# Mutating a minibinder against a MaoC-like protein

The target is a MaoC-like domain-containing protein from Hyphomicrobiales, possibly one domain of it. Its site comprises a strand, the preceding loop and nearby helices.

Target sequence: MDEPFGVTLEGLNVSRLFPVTAENVSDFVRLSGDDYEAHTDPDFMARSSFGRLIAHGALLVGYMSAVGTMAIRAAQARGNRDVPVSLGYDRLRFVAPVFFGDTVTASYTIKSVDEARRRSLADVAVVNQHGVTVAVAEHVMKWMNTDAKEG

Starting binder, 85 residues: MRIRVTLRRLRGRAVRATAEVLDADGIVLERVTVNWPSVQALAKAMEPYPAEFKDRAPPDGTPEEKAQAEIDFVAFLADYRRRRQ

Predicted complex (target, then binder):
Amino acid sequence: MDEPFGVTLEGLNVSRLFPVTAENVSDFVRLSGDDYEAHTDPDFMARSSFGRLIAHGALLVGYMSAVGTMAIRAAQARGNRDVPVSLGYDRLRFVAPVFFGDTVTASYTIKSVDEARRRSLADVAVVNQHGVTVAVAEHVMKWMNTDAKEG
Amino acid sequence: MRIRVTLRRLRGRAVRATAEVLDADGIVLERVTVNWPSVQALAKAMEPYPAEFKDRAPPDGTPEEKAQAEIDFVAFLADYRRRRQ
Repeated sequence: MDEPFGVTLEGLNVSRLFPVTAENVSDFVRLSGDDYEAHTDPDFMARSSFGRLIAHGALLVGYMSAVGTMAIRAAQARGNRDVPVSLGYDRLRFVAPVFFGDTVTASYTIKSVDEARRRSLADVAVVNQHGVTVAVAEHVMKWMNTDAKEG
Repeated sequence: MRIRVTLRRLRGRAVRATAEVLDADGIVLERVTVNWPSVQALAKAMEPYPAEFKDRAPPDGTPEEKAQAEIDFVAFLADYRRRRQ
């Protein structure tokens, strides 16, 4: 019998650096349809208090999802064979702008596990190259037992 | 690209392993920290890797010698993982 599901998550912390390029933002505009001028119109933003184009907050949630996958792979390395499913992000906040050309680091830290419900709660944060927090959330993951799924 | 690994002893035989992937300028691109119930458990999880990799377990020595051995070990591991991605 492999380790209990929660043991594979103990002390788990992962992070990854993401460059925020004009190309990445342009791709997100095309993918999402979110073409608001804050993300597309330099002249509009030059007249704003921001001064420059900014990335979508929703793009940063994509980076949160990517580090969630890193956490899954770390748990798999510890022996976890569940099929994880994201249940959502609680208290998601975008707390500072991300400009084109910034680099951000997204991190994912397991804070607690609910063994009975097979859920984990993680703190998720995105921080720019200057150490400024730009986004935060709590992520809920459900760890579906593969034996139960087949049964 | 370089891999830096550090181990921290926890209660009992448990260890906390942090692996960092760095670019040529020393910028951390990725970091993975995982608790293991023992160094043996970590070593067993790495059994699929080549035999010469297993034989490079960190030696007793100065902190600098241990850090270099750990870097060599994880550099090999990270290259293996990337080829599988």

All structures and outcomes here are computed, not measured.

## V34L

Problem: How does the V34L mutant bind compared with the starting design?

Solution: It is predicted to bind more tightly and becomes the best design so far. On the binder's third strand, Val34 touches only target Arg78. The longer leucine also reaches target Leu12 and Ala74, probably filling hydrophobic space, and binder Asn35 gains a backbone hydrogen bond with target Glu10.

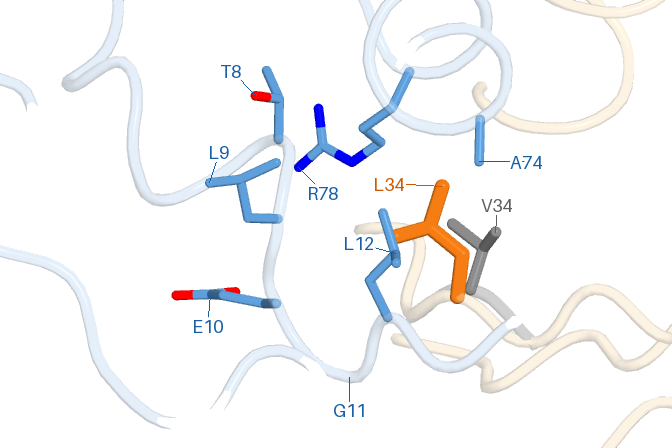
V34L, with the old side chain gray, the new one orange, and target residues including Leu12, Ala74 and Arg78 blue. Dashes in these pictures mark polar contacts in a single prediction; the text follows the consensus of the predictions, so the two can differ.

## R16L, R31E, P37D

Problem: Do R16L, R31E and P37D reduce the binder's hold?

Solution: Yes, the predicted hold falls sharply. Beforehand, binder Arg16 hydrogen-bonds to target Gly11, Arg31 pairs backbones with target Ser15, and Pro37 rests against target Arg78. The mutant cannot be placed reliably, and no single mutation can be blamed.

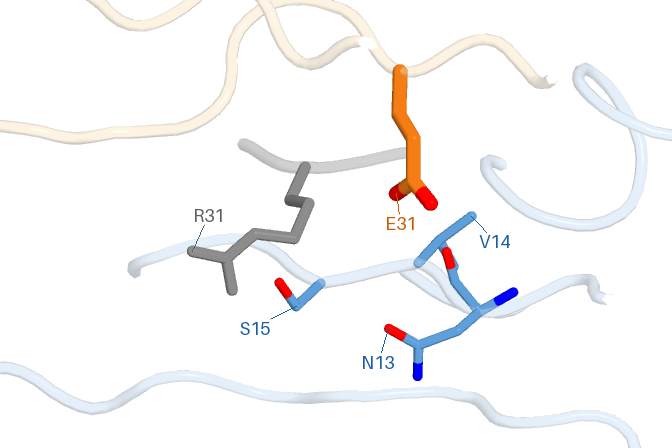
R31E laid onto the earlier pose, beside target Asn13, Val14 and Ser15.

## V28M, L34F, W36D

Problem: Are V28M, L34F and W36D together a gain or a loss?

Solution: Seemingly a large loss, with no dependable predicted pose. Binder Val28 only grazes target Leu17, whereas Leu34 and Trp36 lie against a target helix. Enlarging one and making the other small and charged may disrupt that packing.

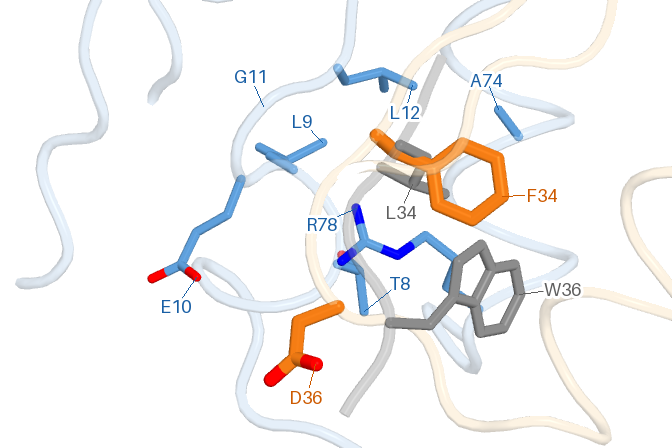
L34F and W36D near target Leu12, Ala74 and Arg78.

## N35Y

Problem: Does N35Y improve complementarity with the target?

Solution: No, predicted binding worsens. Tyrosine keeps asparagine's backbone bonds to target Glu10 and Arg78 and adds contact with target Gly11. However, binder Arg16 loses its hydrogen bond to that glycine, which may offset the added packing.

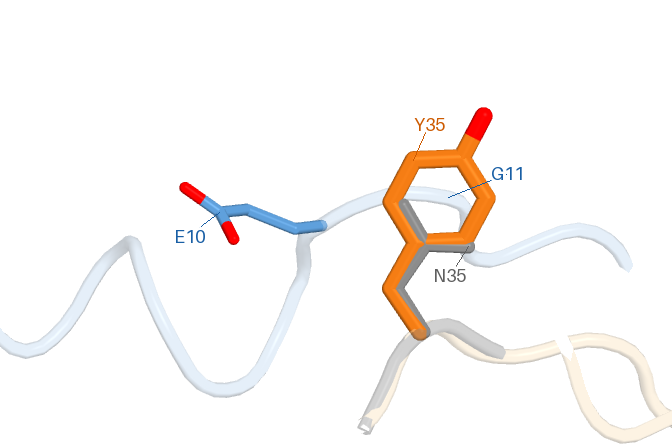
N35Y beside target Glu10 and Gly11.

## S38N, P48K, V74L

Problem: How does the S38N, P48K, V74L mutant compare with the best design so far?

Solution: It is predicted to bind about equally and is not kept. None of the original residues touches the target steadily. The binder's new Lys48, in a loop, approaches the like charge of target Arg81 without evident net cost.

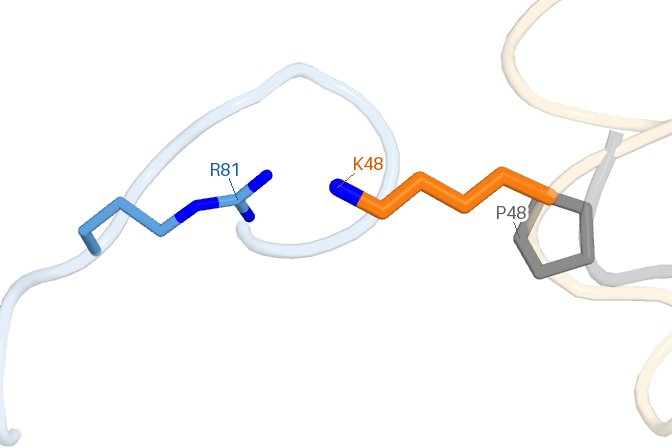
P48K near target Arg81.

## T33Y

Problem: Does T33Y loosen the binder's hold?

Solution: Yes, the modelled hold is greatly reduced. Binder Thr33 pairs backbones with target Asn13, while the mutant has no trustworthy placement. Threonine's small, branched side chain suits strands, and a bulky ring may fit poorly here.

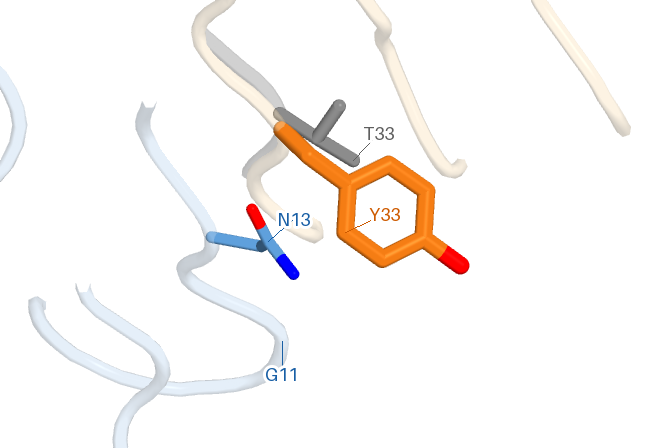
T33Y beside target Gly11 and Asn13.

## R31L, N35S, Y49L

Problem: Is the R31L, N35S, Y49L mutant a gain or a loss?

Solution: A large predicted loss. Binder positions 31 and 35 retain their backbone bonds, and loop position 49 still lacks steady target contact. Binder Arg16 loses its bond to target Gly11, but that hardly explains so large a drop.

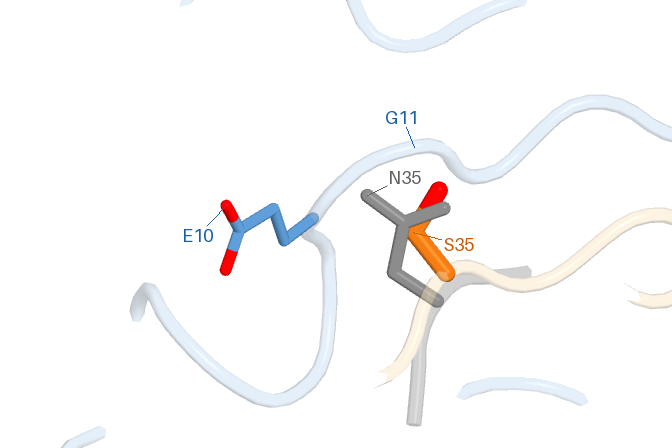
N35S beside target Glu10 and Gly11.

## R31H, T33S, N35Q

Problem: Do R31H, T33S and N35Q improve the fit at the interface?

Solution: No, computed binding is far worse. Backbone pairing survives, and binder His31 and Gln35 add hydrogen bonds to target Asn13 and Glu10, respectively. The contacts do not explain the loss.

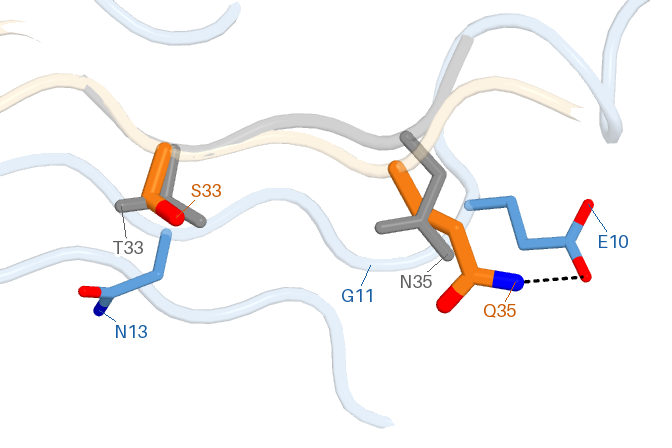
N35Q and T33S with target Glu10, Gly11 and Asn13.

## R31Q

Problem: How does the R31Q mutant bind relative to the best design so far?

Solution: Predicted binding is about the same, so arginine stays. Glutamine keeps the backbone pairing, adds hydrogen bonds to target Asn13 and Ser15, and touches target Val14. Such bonds may only repay the cost of displacing water.

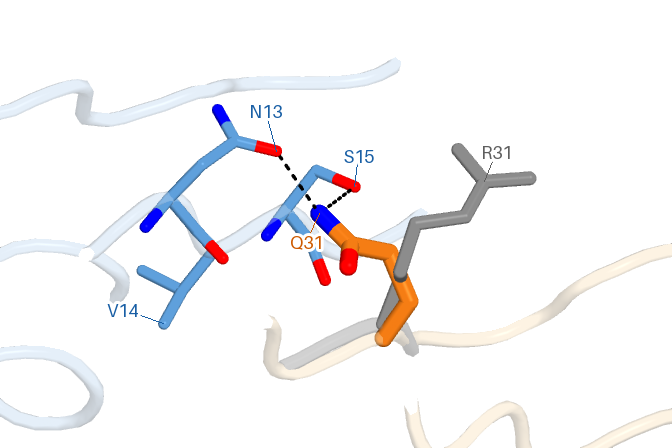
R31Q with target Asn13, Val14 and Ser15.

## N35Y, P50D, E65Q

Problem: Do N35Y, P50D and E65Q weaken the hold?

Solution: No, the predicted hold becomes firmer, and all three join V34L. Binder Tyr35 again adds contact with target Gly11 while binder Arg16 loses its bond there. Binder positions 50 (loop) and 65 (second helix) have no steady target contact before or after. Since N35Y alone does worse, one or both presumably help indirectly.

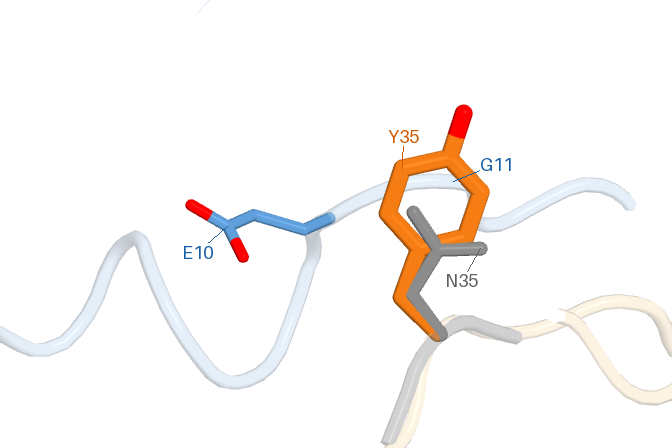
N35Y next to target Glu10 and Gly11.

## A19L

Problem: Is A19L a gain or a loss for binding?

Solution: A predicted loss. On the binder's second strand, neither alanine nor leucine steadily touches the target, so the contacts offer no explanation.

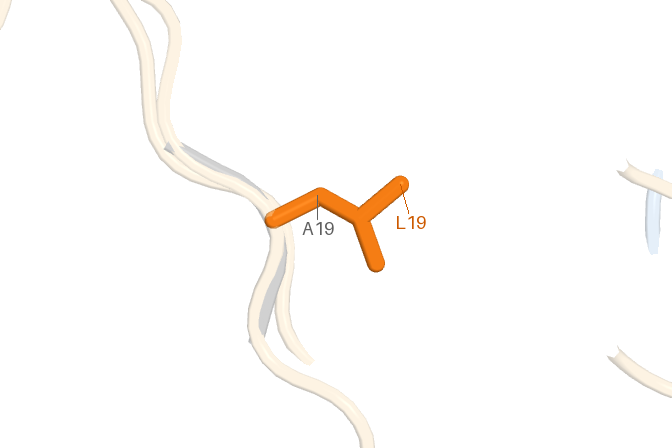
A19L, with no target residue close enough to draw.

## E30K, T33L, L34F

Problem: Do E30K, T33L and L34F improve complementarity?

Solution: No, predicted binding worsens greatly, and the pose becomes uncertain. Binder Glu30 forms a salt bridge with target Arg16 and touches target Met70; lysine would probably repel that arginine. The accompanying mutations may also disturb backbone pairing with target Asn13 and packing against target Ala74.

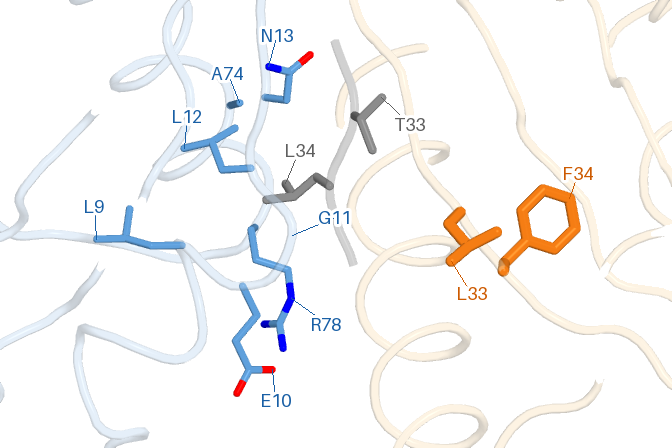
L34F and T33L laid onto the earlier pose, near target Leu12, Asn13 and Ala74.

## Y35F

Problem: How does the Y35F mutant bind compared with the best design so far?

Solution: It is predicted to bind more weakly. Phenylalanine keeps the same contacts with target Glu10, Gly11 and Arg78. Tyrosine's hydroxyl seems useful, though the contacts do not show why.

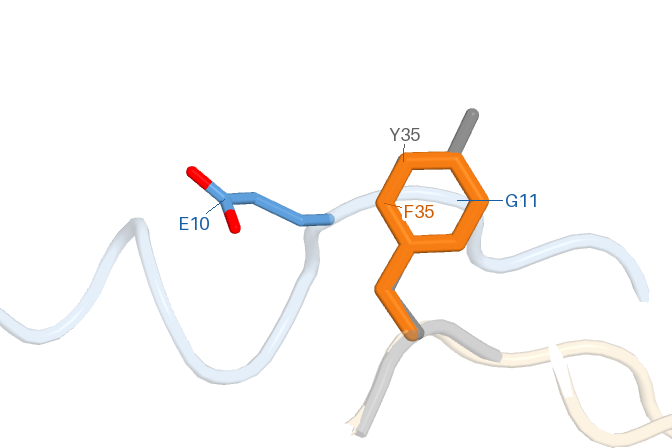
Y35F beside target Glu10 and Gly11.

## T33Y alongside Tyr35

Problem: Does T33Y reduce the hold now that the binder carries Tyr35?

Solution: Yes, the predicted hold drops steeply. Binder Tyr33 keeps its backbone bond and adds packing against target Gly11 and Asn13, but binder Tyr35 loses its backbone bond with target Glu10. The added bulk may pry that end of the strand away.

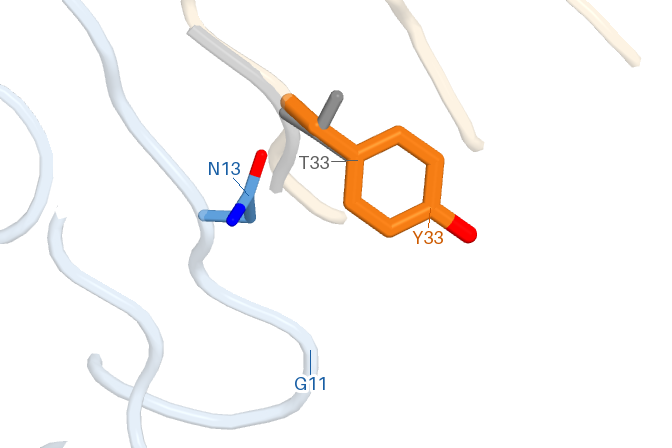
T33Y next to target Gly11 and Asn13.

## W36F

Problem: Does W36F count as a gain or a loss?

Solution: A large computed loss, leaving no reliable pose. Binder Trp36 lies against target Ala77 and Arg78. Phenylalanine is also aromatic, so tryptophan's broader ring system probably matters against this helix.

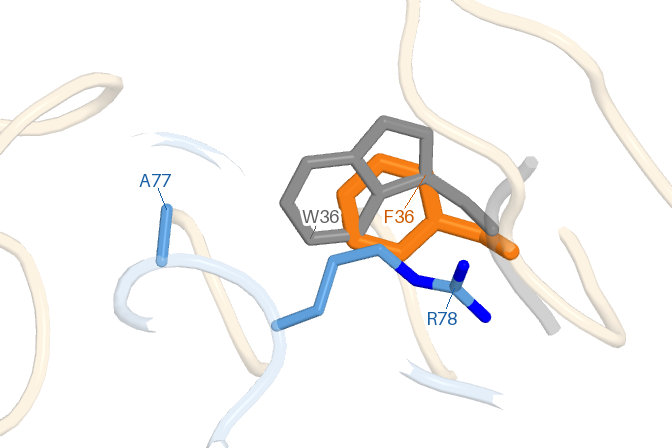
W36F with target Ala77 and Arg78.

## L34F

Problem: Does L34F alone improve the fit?

Solution: No, predicted binding is much worse. Phenylalanine reaches target Thr8 and Leu9 but gives up target Ala74, and binder Tyr35 loses its backbone bond with target Glu10. The ring appears too bulky for a space that leucine fills better than valine.

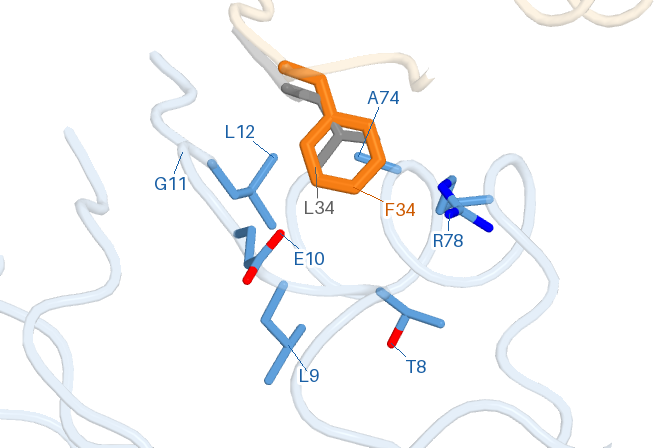
L34F among target Thr8, Leu9, Leu12, Ala74 and Arg78.

## R31L

Problem: How does the R31L mutant compare with the best design so far?

Solution: It is predicted to bind far more weakly, although the backbone bond with target Ser15 remains. The contacts give no reason, but since glutamine is tolerated, a long polar side chain may suit the surface by target Asn13 and Ser15.

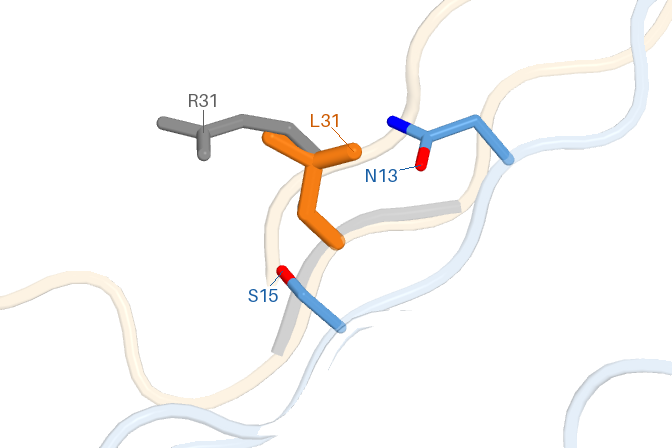
R31L beside target Asn13 and Ser15.

## K54Y

Problem: Does K54Y reduce the binder's hold?

Solution: No, the modelled hold becomes firmer, and the mutation is kept. On the binder's fourth strand, neither lysine nor tyrosine steadily contacts the target. Tyrosine favors strands and might steady the fold, but the contacts leave the gain unexplained.

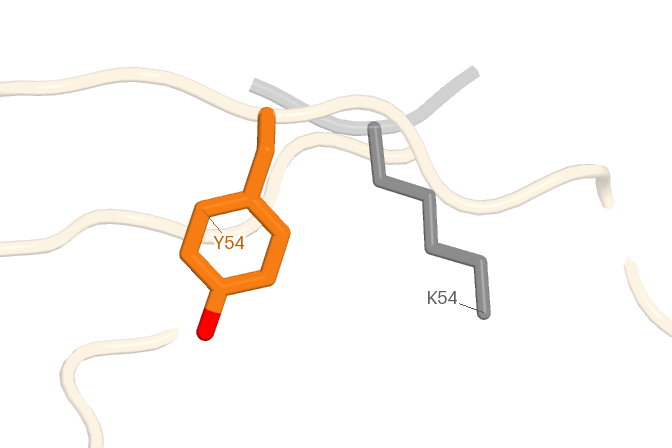
K54Y, with the old binder laid onto the new pose and no target residue close enough to draw.

## What this target wants

The overall best design carries V34L, N35Y, P50D, K54Y and E65Q. It is predicted to bind far better than the start, with a confidently modelled interface.

Final sequence: MRIRVTLRRLRGRAVRATAEVLDADGIVLERVTLYWPSVQALAKAMEPYDAEFYDRAPPDGTPEQKAQAEIDFVAFLADYRRRRQ

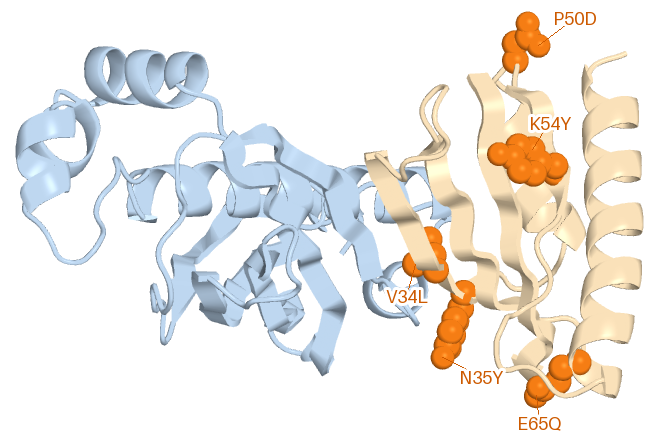
The final complex, with the target pale blue, the binder pale orange and side chains that differ from the start as orange spheres.

The predictions favor a binder strand whose positions 29, 31, 33 and 35 pair backbones with target Leu17, Ser15, Asn13 and Glu10. Between them, acidic Glu30 meets target Arg16, Val32 covers target Val14, and medium-sized, hydrophobic Leu34 nestles among target Leu9, Leu12, Ala74 and Arg78. Next comes the binder's broad Trp36, against target Ala77 and Arg78.

In the binder, they also favor arginine or glutamine at 31, threonine at 33, alanine at 19 and tyrosine at 54. Tyr35 comes out ahead only alongside Asp50 and Gln65.

They disfavor aromatic bulk at 33 or 34, leucine at 19 or 31, a smaller ring at 36, and possibly charge reversal at 30. Extra contacts alone do not ensure better predicted binding, especially when they cost backbone pairing.